Researcher: How does a small helical binder grip a hydrophobic patch surrounded by negative charge? That is the problem posed by this site on acyl carrier protein from Coriobacteriales.

The target is: MERSEIFAKVAEAIKETMGDDSLEISESSTLKDLGADSFDQLEIMVALEEAFDITLEDAAEDMSSVETVGQTVDIVSSQL

The starting minibinder is: PTAPERQRAFERGKAEQRPRFFGLVAELESQLESGEITREQFGAKLLAVMLSIMAALRPLRAPKHAQ

Computed backbone of the complex, before any changes:
Amino acid sequence: MERSEIFAKVAEAIKETMGDDSLEISESSTLKDLGADSFDQLEIMVALEEAFDITLEDAAEDMSSVETVGQTVDIVSSQL
Amino acid sequence: PTAPERQRAFERGKAEQRPRFFGLVAELESQLESGEITREQFGAKLLAVMLSIMAALRPLRAPKHAQ
């Protein structure tokens, strides 16, 4: 799967979780600056599991330490 | 249930998990501060809380449609 496609699906999951389809999201965007708190990040992880048909439990600790959307994309890509 | 009714149930369930998550985290932070648990135990317990909340959130995402 192309990285750009992975990015697009990750960005949509974030917008869905935050309830704001107008968010401007780039790989350098931070989840904190997009308004995502620790609970929102858990919701995003569950949304990504559904979107990619994967399980992120083995990556949960790594996901808890990411700062940027690009890092999120990297972790999701590694689980494919 | 209709699509709007499913969305409201989803948001209600999600709203219930949020205070549960932060309450569990606050409890763990208090235990770490008091010395009841070590920093290593705090990390392990926090991961368990995260996994528990994720498990609770999975069924709250859009229920299966009739097929």

Modeller: Every structure and binding effect here is predicted rather than measured. Each candidate is made from, and compared with, the best design so far, the incumbent.

Researcher: Binder Lys14 forms a salt bridge with target Glu43, while Met50 touches target Leu42, Ala60 and Ser64. In what direction, if any, would Lys14Arg with Met50Val move binding?

Modeller: Predicted binding stays about level, so the starting design remains. Arg14 keeps the bridge, Val50 reaches only Leu42, and binder Met54 loses that same leucine. The pair seems tolerated despite thinner packing.

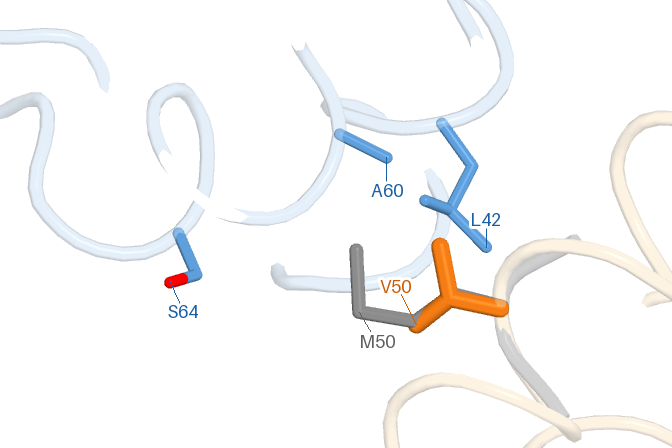
Met50Val near target Leu42, Ala60 and Ser64, with the old side chain gray, the new one orange and target residues blue. Here and below, any dashes link polar atoms that lie close in one sampled model; the text goes by what most predictions agree on, which may be fewer bonds.

Researcher: Binder Pro1, in a loop, has no lasting target contact. Is the Pro1Ser candidate a weaker or stronger partner?

Modeller: Stronger, the prediction says, and it becomes the incumbent. Serine makes no lasting contact either, so the interface doesn't explain the gain.

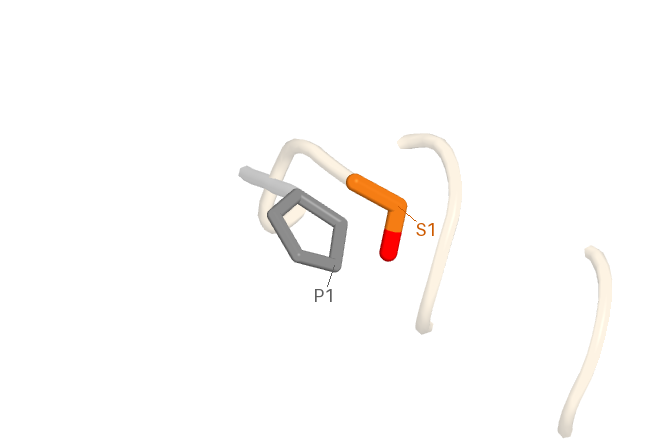
Pro1Ser, with the old binder overlaid on the new pose and no target residue close enough to draw.

Researcher: Binder Arg18 bridges to target Asp37 and Asp40 and touches Phe39; Leu47 rests against target Ala60 and Glu61. Rate Arg18Pro with Leu47Phe: helps, hurts or neutral?

Modeller: It hurts predicted binding badly, and no reliable bound arrangement emerges. Proline may disrupt the first helix, but the two substitutions' effects can't be separated.

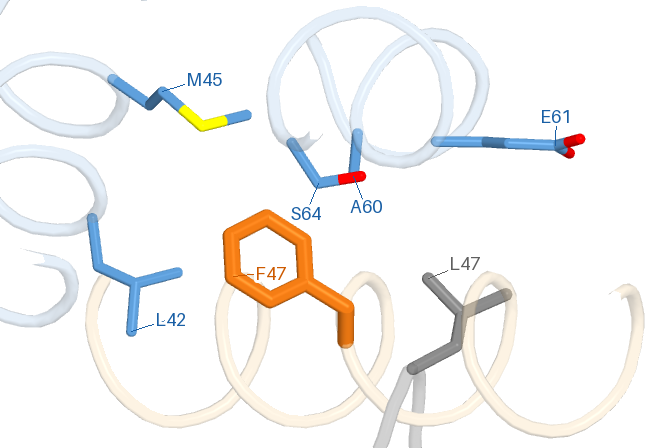
Leu47Phe near target Leu42, Met45, Ala60, Glu61 and Ser64.

Researcher: Binder Arg61 pairs with target Glu16 and Glu50 and lies against Val46 and Ala47. Is Arg61His an improvement over the incumbent?

Modeller: No, it's modelled as on par and isn't kept. Histidine loses both salt bridges but touches Val46, Ala47 and Glu50, suggesting that those bridges are dispensable.

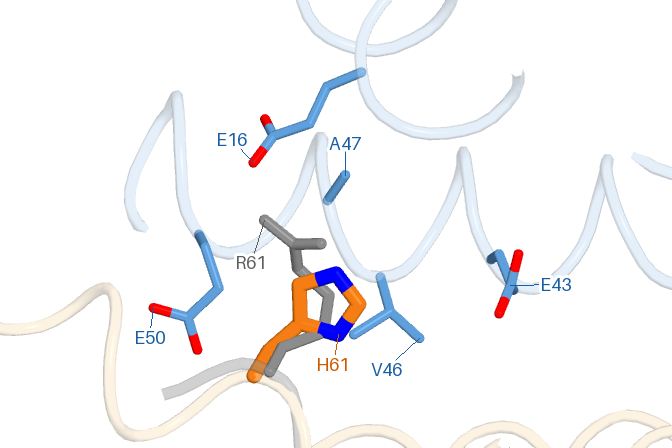
Arg61His near target Glu16, Glu43, Val46, Ala47 and Glu50.

Researcher: Binder Leu51 touches target Glu57, and binder Leu57 meets target Phe39, Leu42 and Glu43. Which way, if any, would Leu51Gln with Leu57Tyr move binding?

Modeller: Sharply downward in the prediction, with no dependable placement on the target. Both replace leucines with more polar groups, and tyrosine adds bulk, so either could upset the second helix's packing.

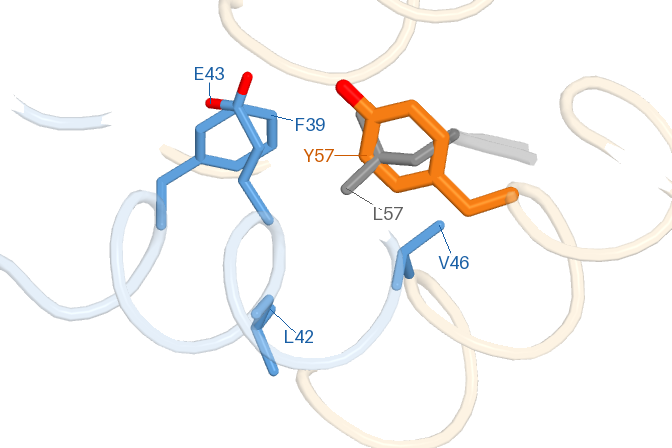
Leu57Tyr near target Phe39, Leu42, Glu43 and Val46.

Researcher: Binder Phe21, in the first helix, sits against target Ser38, Phe39 and Leu42. Does Phe21Trp make a weaker or stronger partner?

Modeller: Neither, as computed, so phenylalanine stays. Tryptophan keeps those contacts and adds a hydrogen bond to Ser38, but binder Ile53, Met54 and Arg58 each lose some packing. The gain and losses may cancel.

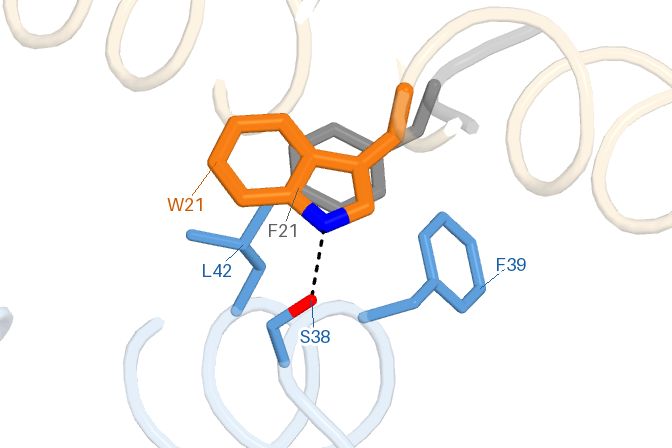
Phe21Trp near target Ser38, Phe39 and Leu42.

Researcher: Back to binder Leu57, against target Phe39, Leu42 and Glu43. Does Leu57Phe help, hurt or make no difference?

Modeller: It hurts modelled binding. The ring also reaches target Val46, and binder Arg61 gains a bridge to Glu43, but binder Arg58 loses Val46. The larger side chain may crowd its neighbours; added contacts needn't mean a better fit.

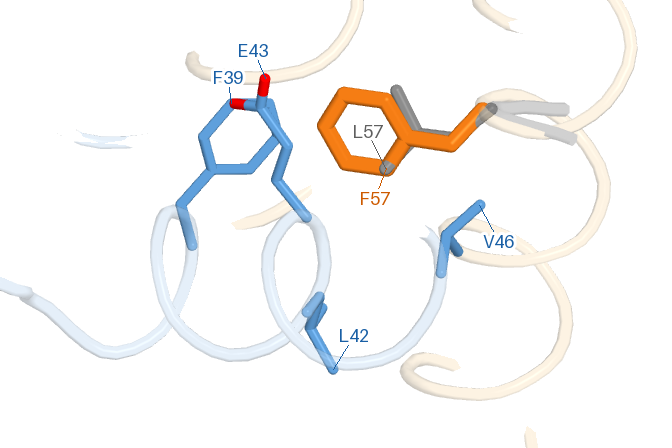
Leu57Phe near target Phe39, Leu42, Glu43 and Val46.

Researcher: Binder Pro19 lies in the first helix without consistently touching the target. Does Pro19Thr improve on the incumbent?

Modeller: Yes, it's a predicted improvement, carried forward alongside Pro1Ser. Threonine has no consistent contact either. It may steady the helix by restoring the backbone hydrogen-bond donor that proline lacks.

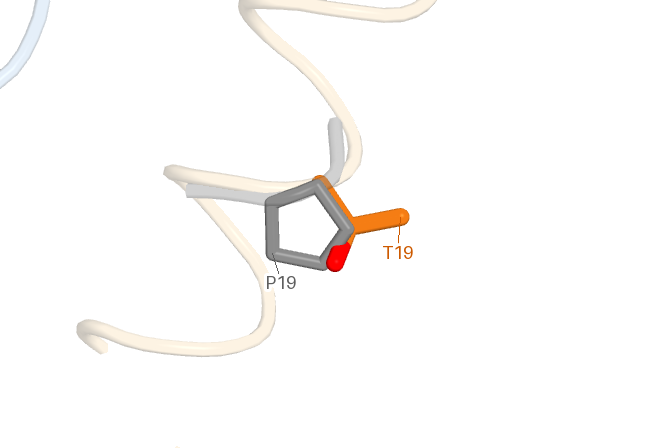
Pro19Thr, with no target residue close enough to draw.

Researcher: Binder Arg58 bridges to target Glu49 and Glu57 and leans on Val46 and Glu57. In what direction, if any, would Arg58Ala move binding?

Modeller: Downward, by prediction. Alanine only grazes Val46, and binder Met50 loses target Ala60. This acidic edge probably suits arginine's combination of reach and positive charge.

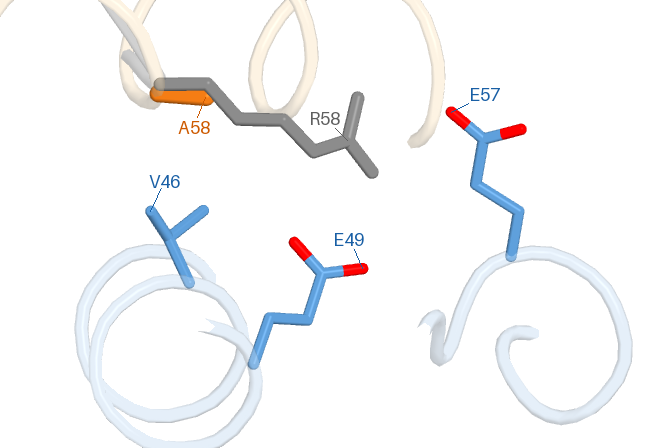
Arg58Ala near target Val46, Glu49 and Glu57.

Researcher: Phe21Pro replaces the binder's ring against target Ser38, Phe39 and Leu42. Is that candidate a weaker or stronger partner?

Modeller: Much weaker, as modelled, with no trustworthy pose. Proline removes the aromatic surface and probably distorts the helix too.

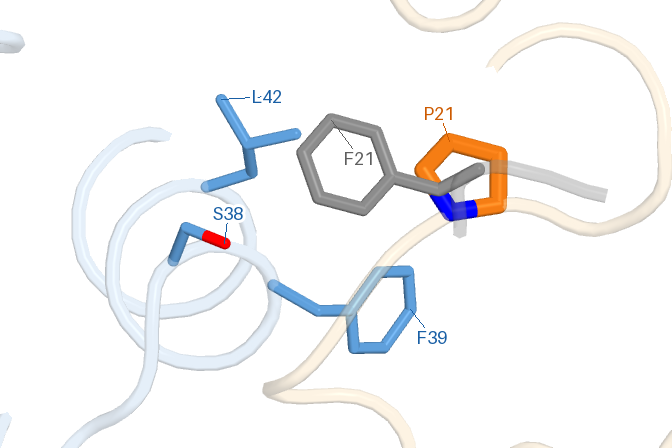
Phe21Pro overlaid on the earlier design's pose, near target Ser38, Phe39 and Leu42.

Researcher: Binder Arg61 spans target Glu16, Glu50, Val46 and Ala47. Rate Arg61Leu: helps, hurts or neutral?

Modeller: It's predicted to hurt. Leucine retains only Val46. Since histidine is tolerated without salt bridges, the position seems to prefer a polar side chain that also covers Ala47 and Glu50.

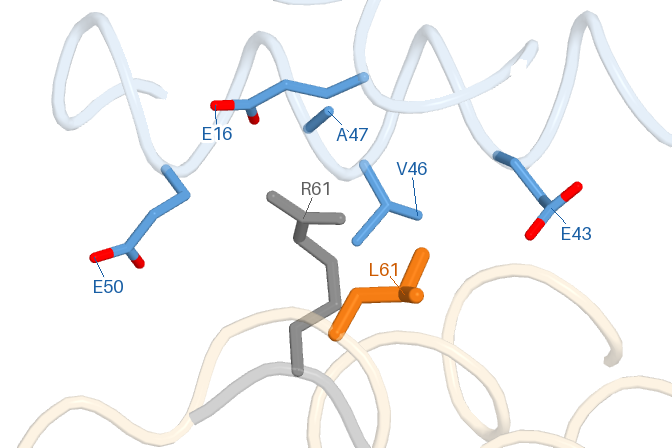
Arg61Leu near target Glu16, Glu43, Val46, Ala47 and Glu50.

Researcher: Take binder Phe21 again, beside target Ser38, Phe39 and Leu42. Is Phe21Val an improvement?

Modeller: No, it's a large step backward in computed binding. Valine touches only Phe39, and binder Met54 loses Leu42. With tryptophan tolerated, this points to a need for a broad aromatic side chain.

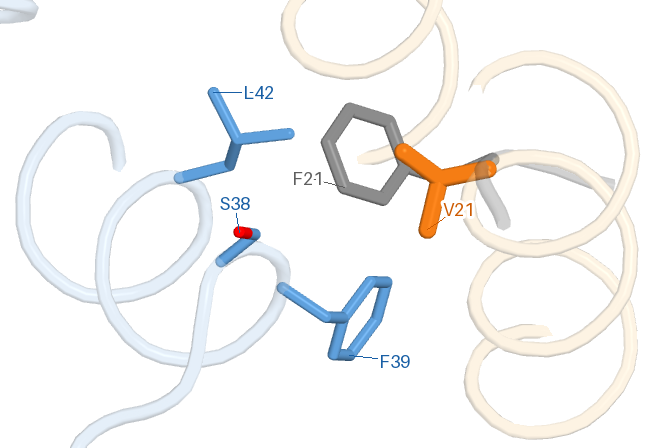
Phe21Val near target Ser38, Phe39 and Leu42.

Researcher: Binder Ala62 and Pro63, late in the second helix, have no persistent target contacts. Which way, if any, would Ala62Val with Pro63Ala move binding?

Modeller: Upward in the prediction, so both join the incumbent. Neither new residue settles against the target, and binder Arg58 loses target Val46. Removing proline may stabilize the helix end, though neither substitution can be credited alone.

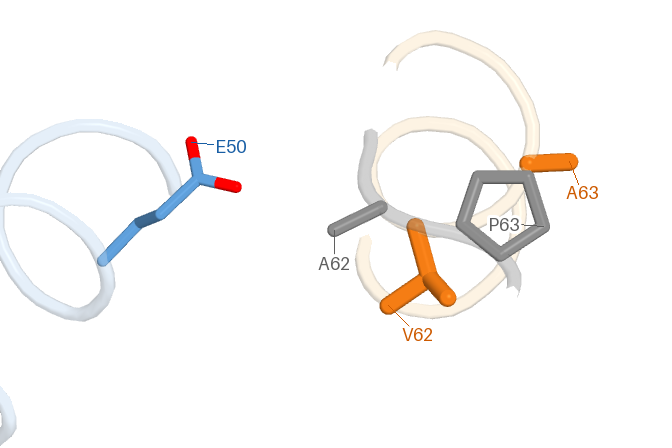
Ala62Val and Pro63Ala, shown with target Glu50.

Researcher: Binder Lys14 now touches target Phe39 besides bridging to Glu43, and Met54 nestles against target Leu42, Met45 and Val46. Does Lys14Leu with Met54His make a weaker or stronger partner?

Modeller: A far weaker one is predicted. Leu14 keeps both neighbours but forfeits the bridge. His54 leaves Leu42, keeps Met45 and Val46, touches target Glu57 and hydrogen-bonds to target Glu49. Binder Leu51, Leu57 and Arg58 also lose packing. Lost charge pairing and a polar ring on the hydrophobic patch could both contribute.

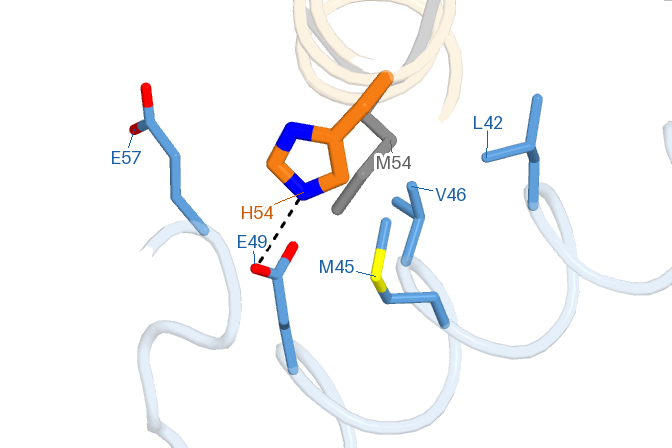
Met54His near target Leu42, Met45, Val46, Glu49 and Glu57.

Researcher: Binder Gln17 touches target Phe39, while binder Leu57 now meets target Phe39, Glu43 and Val46. Does Gln17Trp with Leu57Tyr help, hurt or make no difference?

Modeller: It hurts computed binding. Trp17 stays on Phe39. Tyr57 hydrogen-bonds to Glu43 and keeps Val46 but loses Phe39, while binder Arg58 regains Val46. Tyrosine's effect isn't isolated, but every candidate with a ring at binder position 57 fares worse, which suggests a poor fit.

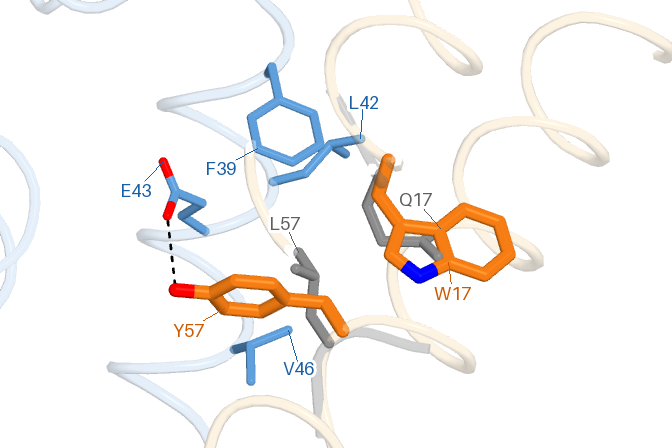
Leu57Tyr and Gln17Trp near target Phe39, Leu42, Glu43 and Val46.

Researcher: Binder Arg18 pairs with target Asp37 and Asp40 and rests on Phe39. Does Arg18Ile improve on the incumbent?

Modeller: No, it's predicted to be on par, so arginine stays. Isoleucine keeps Phe39 without either bridge, and binder Arg58 loses its packing against target Glu57. Fitting against Phe39 may matter more here than charge.

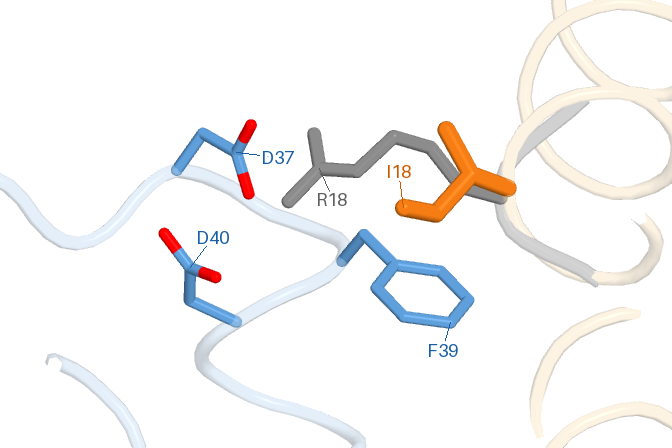
Arg18Ile near target Asp37, Phe39 and Asp40.

Researcher: At that same arginine, beside target Asp37, Phe39 and Asp40, in what direction, if any, would Arg18Trp move binding?

Modeller: Steeply downward, as modelled, leaving no convincing bound arrangement. Isoleucine indicates that the charge can go, so tryptophan's bulk is the likelier problem.

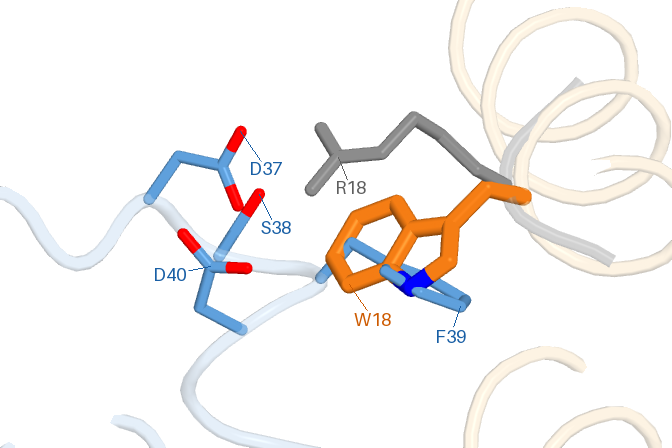
Arg18Trp overlaid on the earlier design's pose, near target Asp37, Ser38, Phe39 and Asp40.

Researcher: Binder Met54 covers target Leu42, Met45 and Val46. Is the Met54Asn candidate a weaker or stronger partner?

Modeller: Weaker, by prediction. Asparagine keeps Leu42 and Val46 but misses Met45, and binder Arg58 again loses packing against target Glu57. A short, polar side chain probably suits this greasy surface less well.

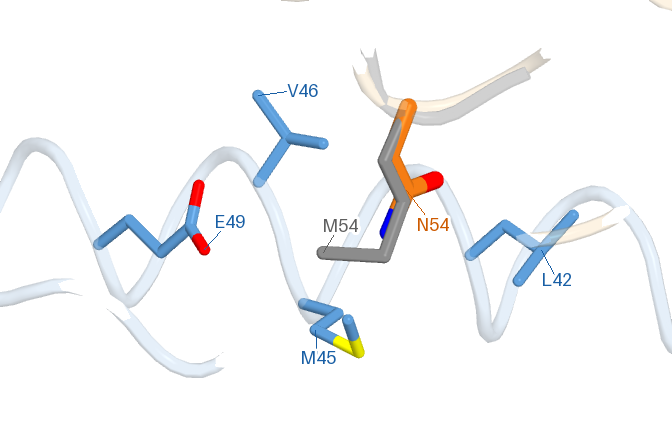
Met54Asn near target Leu42, Met45, Val46 and Glu49.

Researcher: Which candidate ranks best overall?

Modeller: The one carrying Pro1Ser, Pro19Thr, Ala62Val and Pro63Ala. It is predicted to bind far better than the start, with a confidently modelled interface that includes a hydrogen bond from binder His65 to target Glu50.

Its sequence is: STAPERQRAFERGKAEQRTRFFGLVAELESQLESGEITREQFGAKLLAVMLSIMAALRPLRVAKHAQ

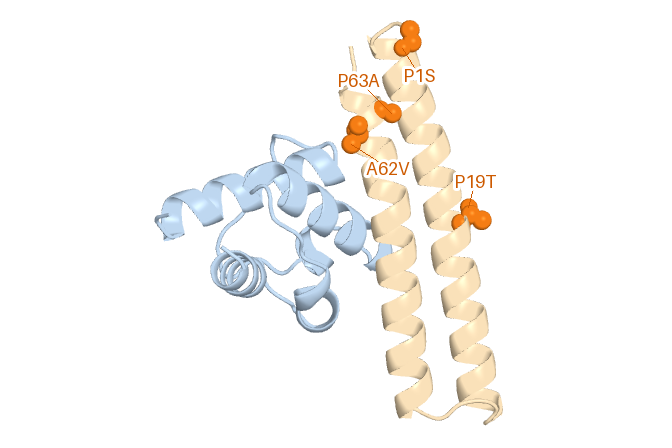
The final complex, with the target pale blue, the binder pale orange and side chains that differ from the start as orange spheres.

Researcher: So what does this target want from a binder?

Modeller: The predictions favor close hydrophobic packing over target Phe39, Leu42, Met45 and Val46. On the binder, that means a large aromatic at 21, a long nonpolar side chain such as methionine at 54, and leucine rather than a ring at 57. Along the acidic rim, they favor arginine at binder position 58, arginine or histidine over leucine at 61, and arginine or isoleucine over tryptophan at 18, so not every salt bridge appears necessary. They argue against shrinking the aromatic anchor, burying polar groups on the hydrophobic patch, and placing proline within the helices, even at positions that don't touch the target.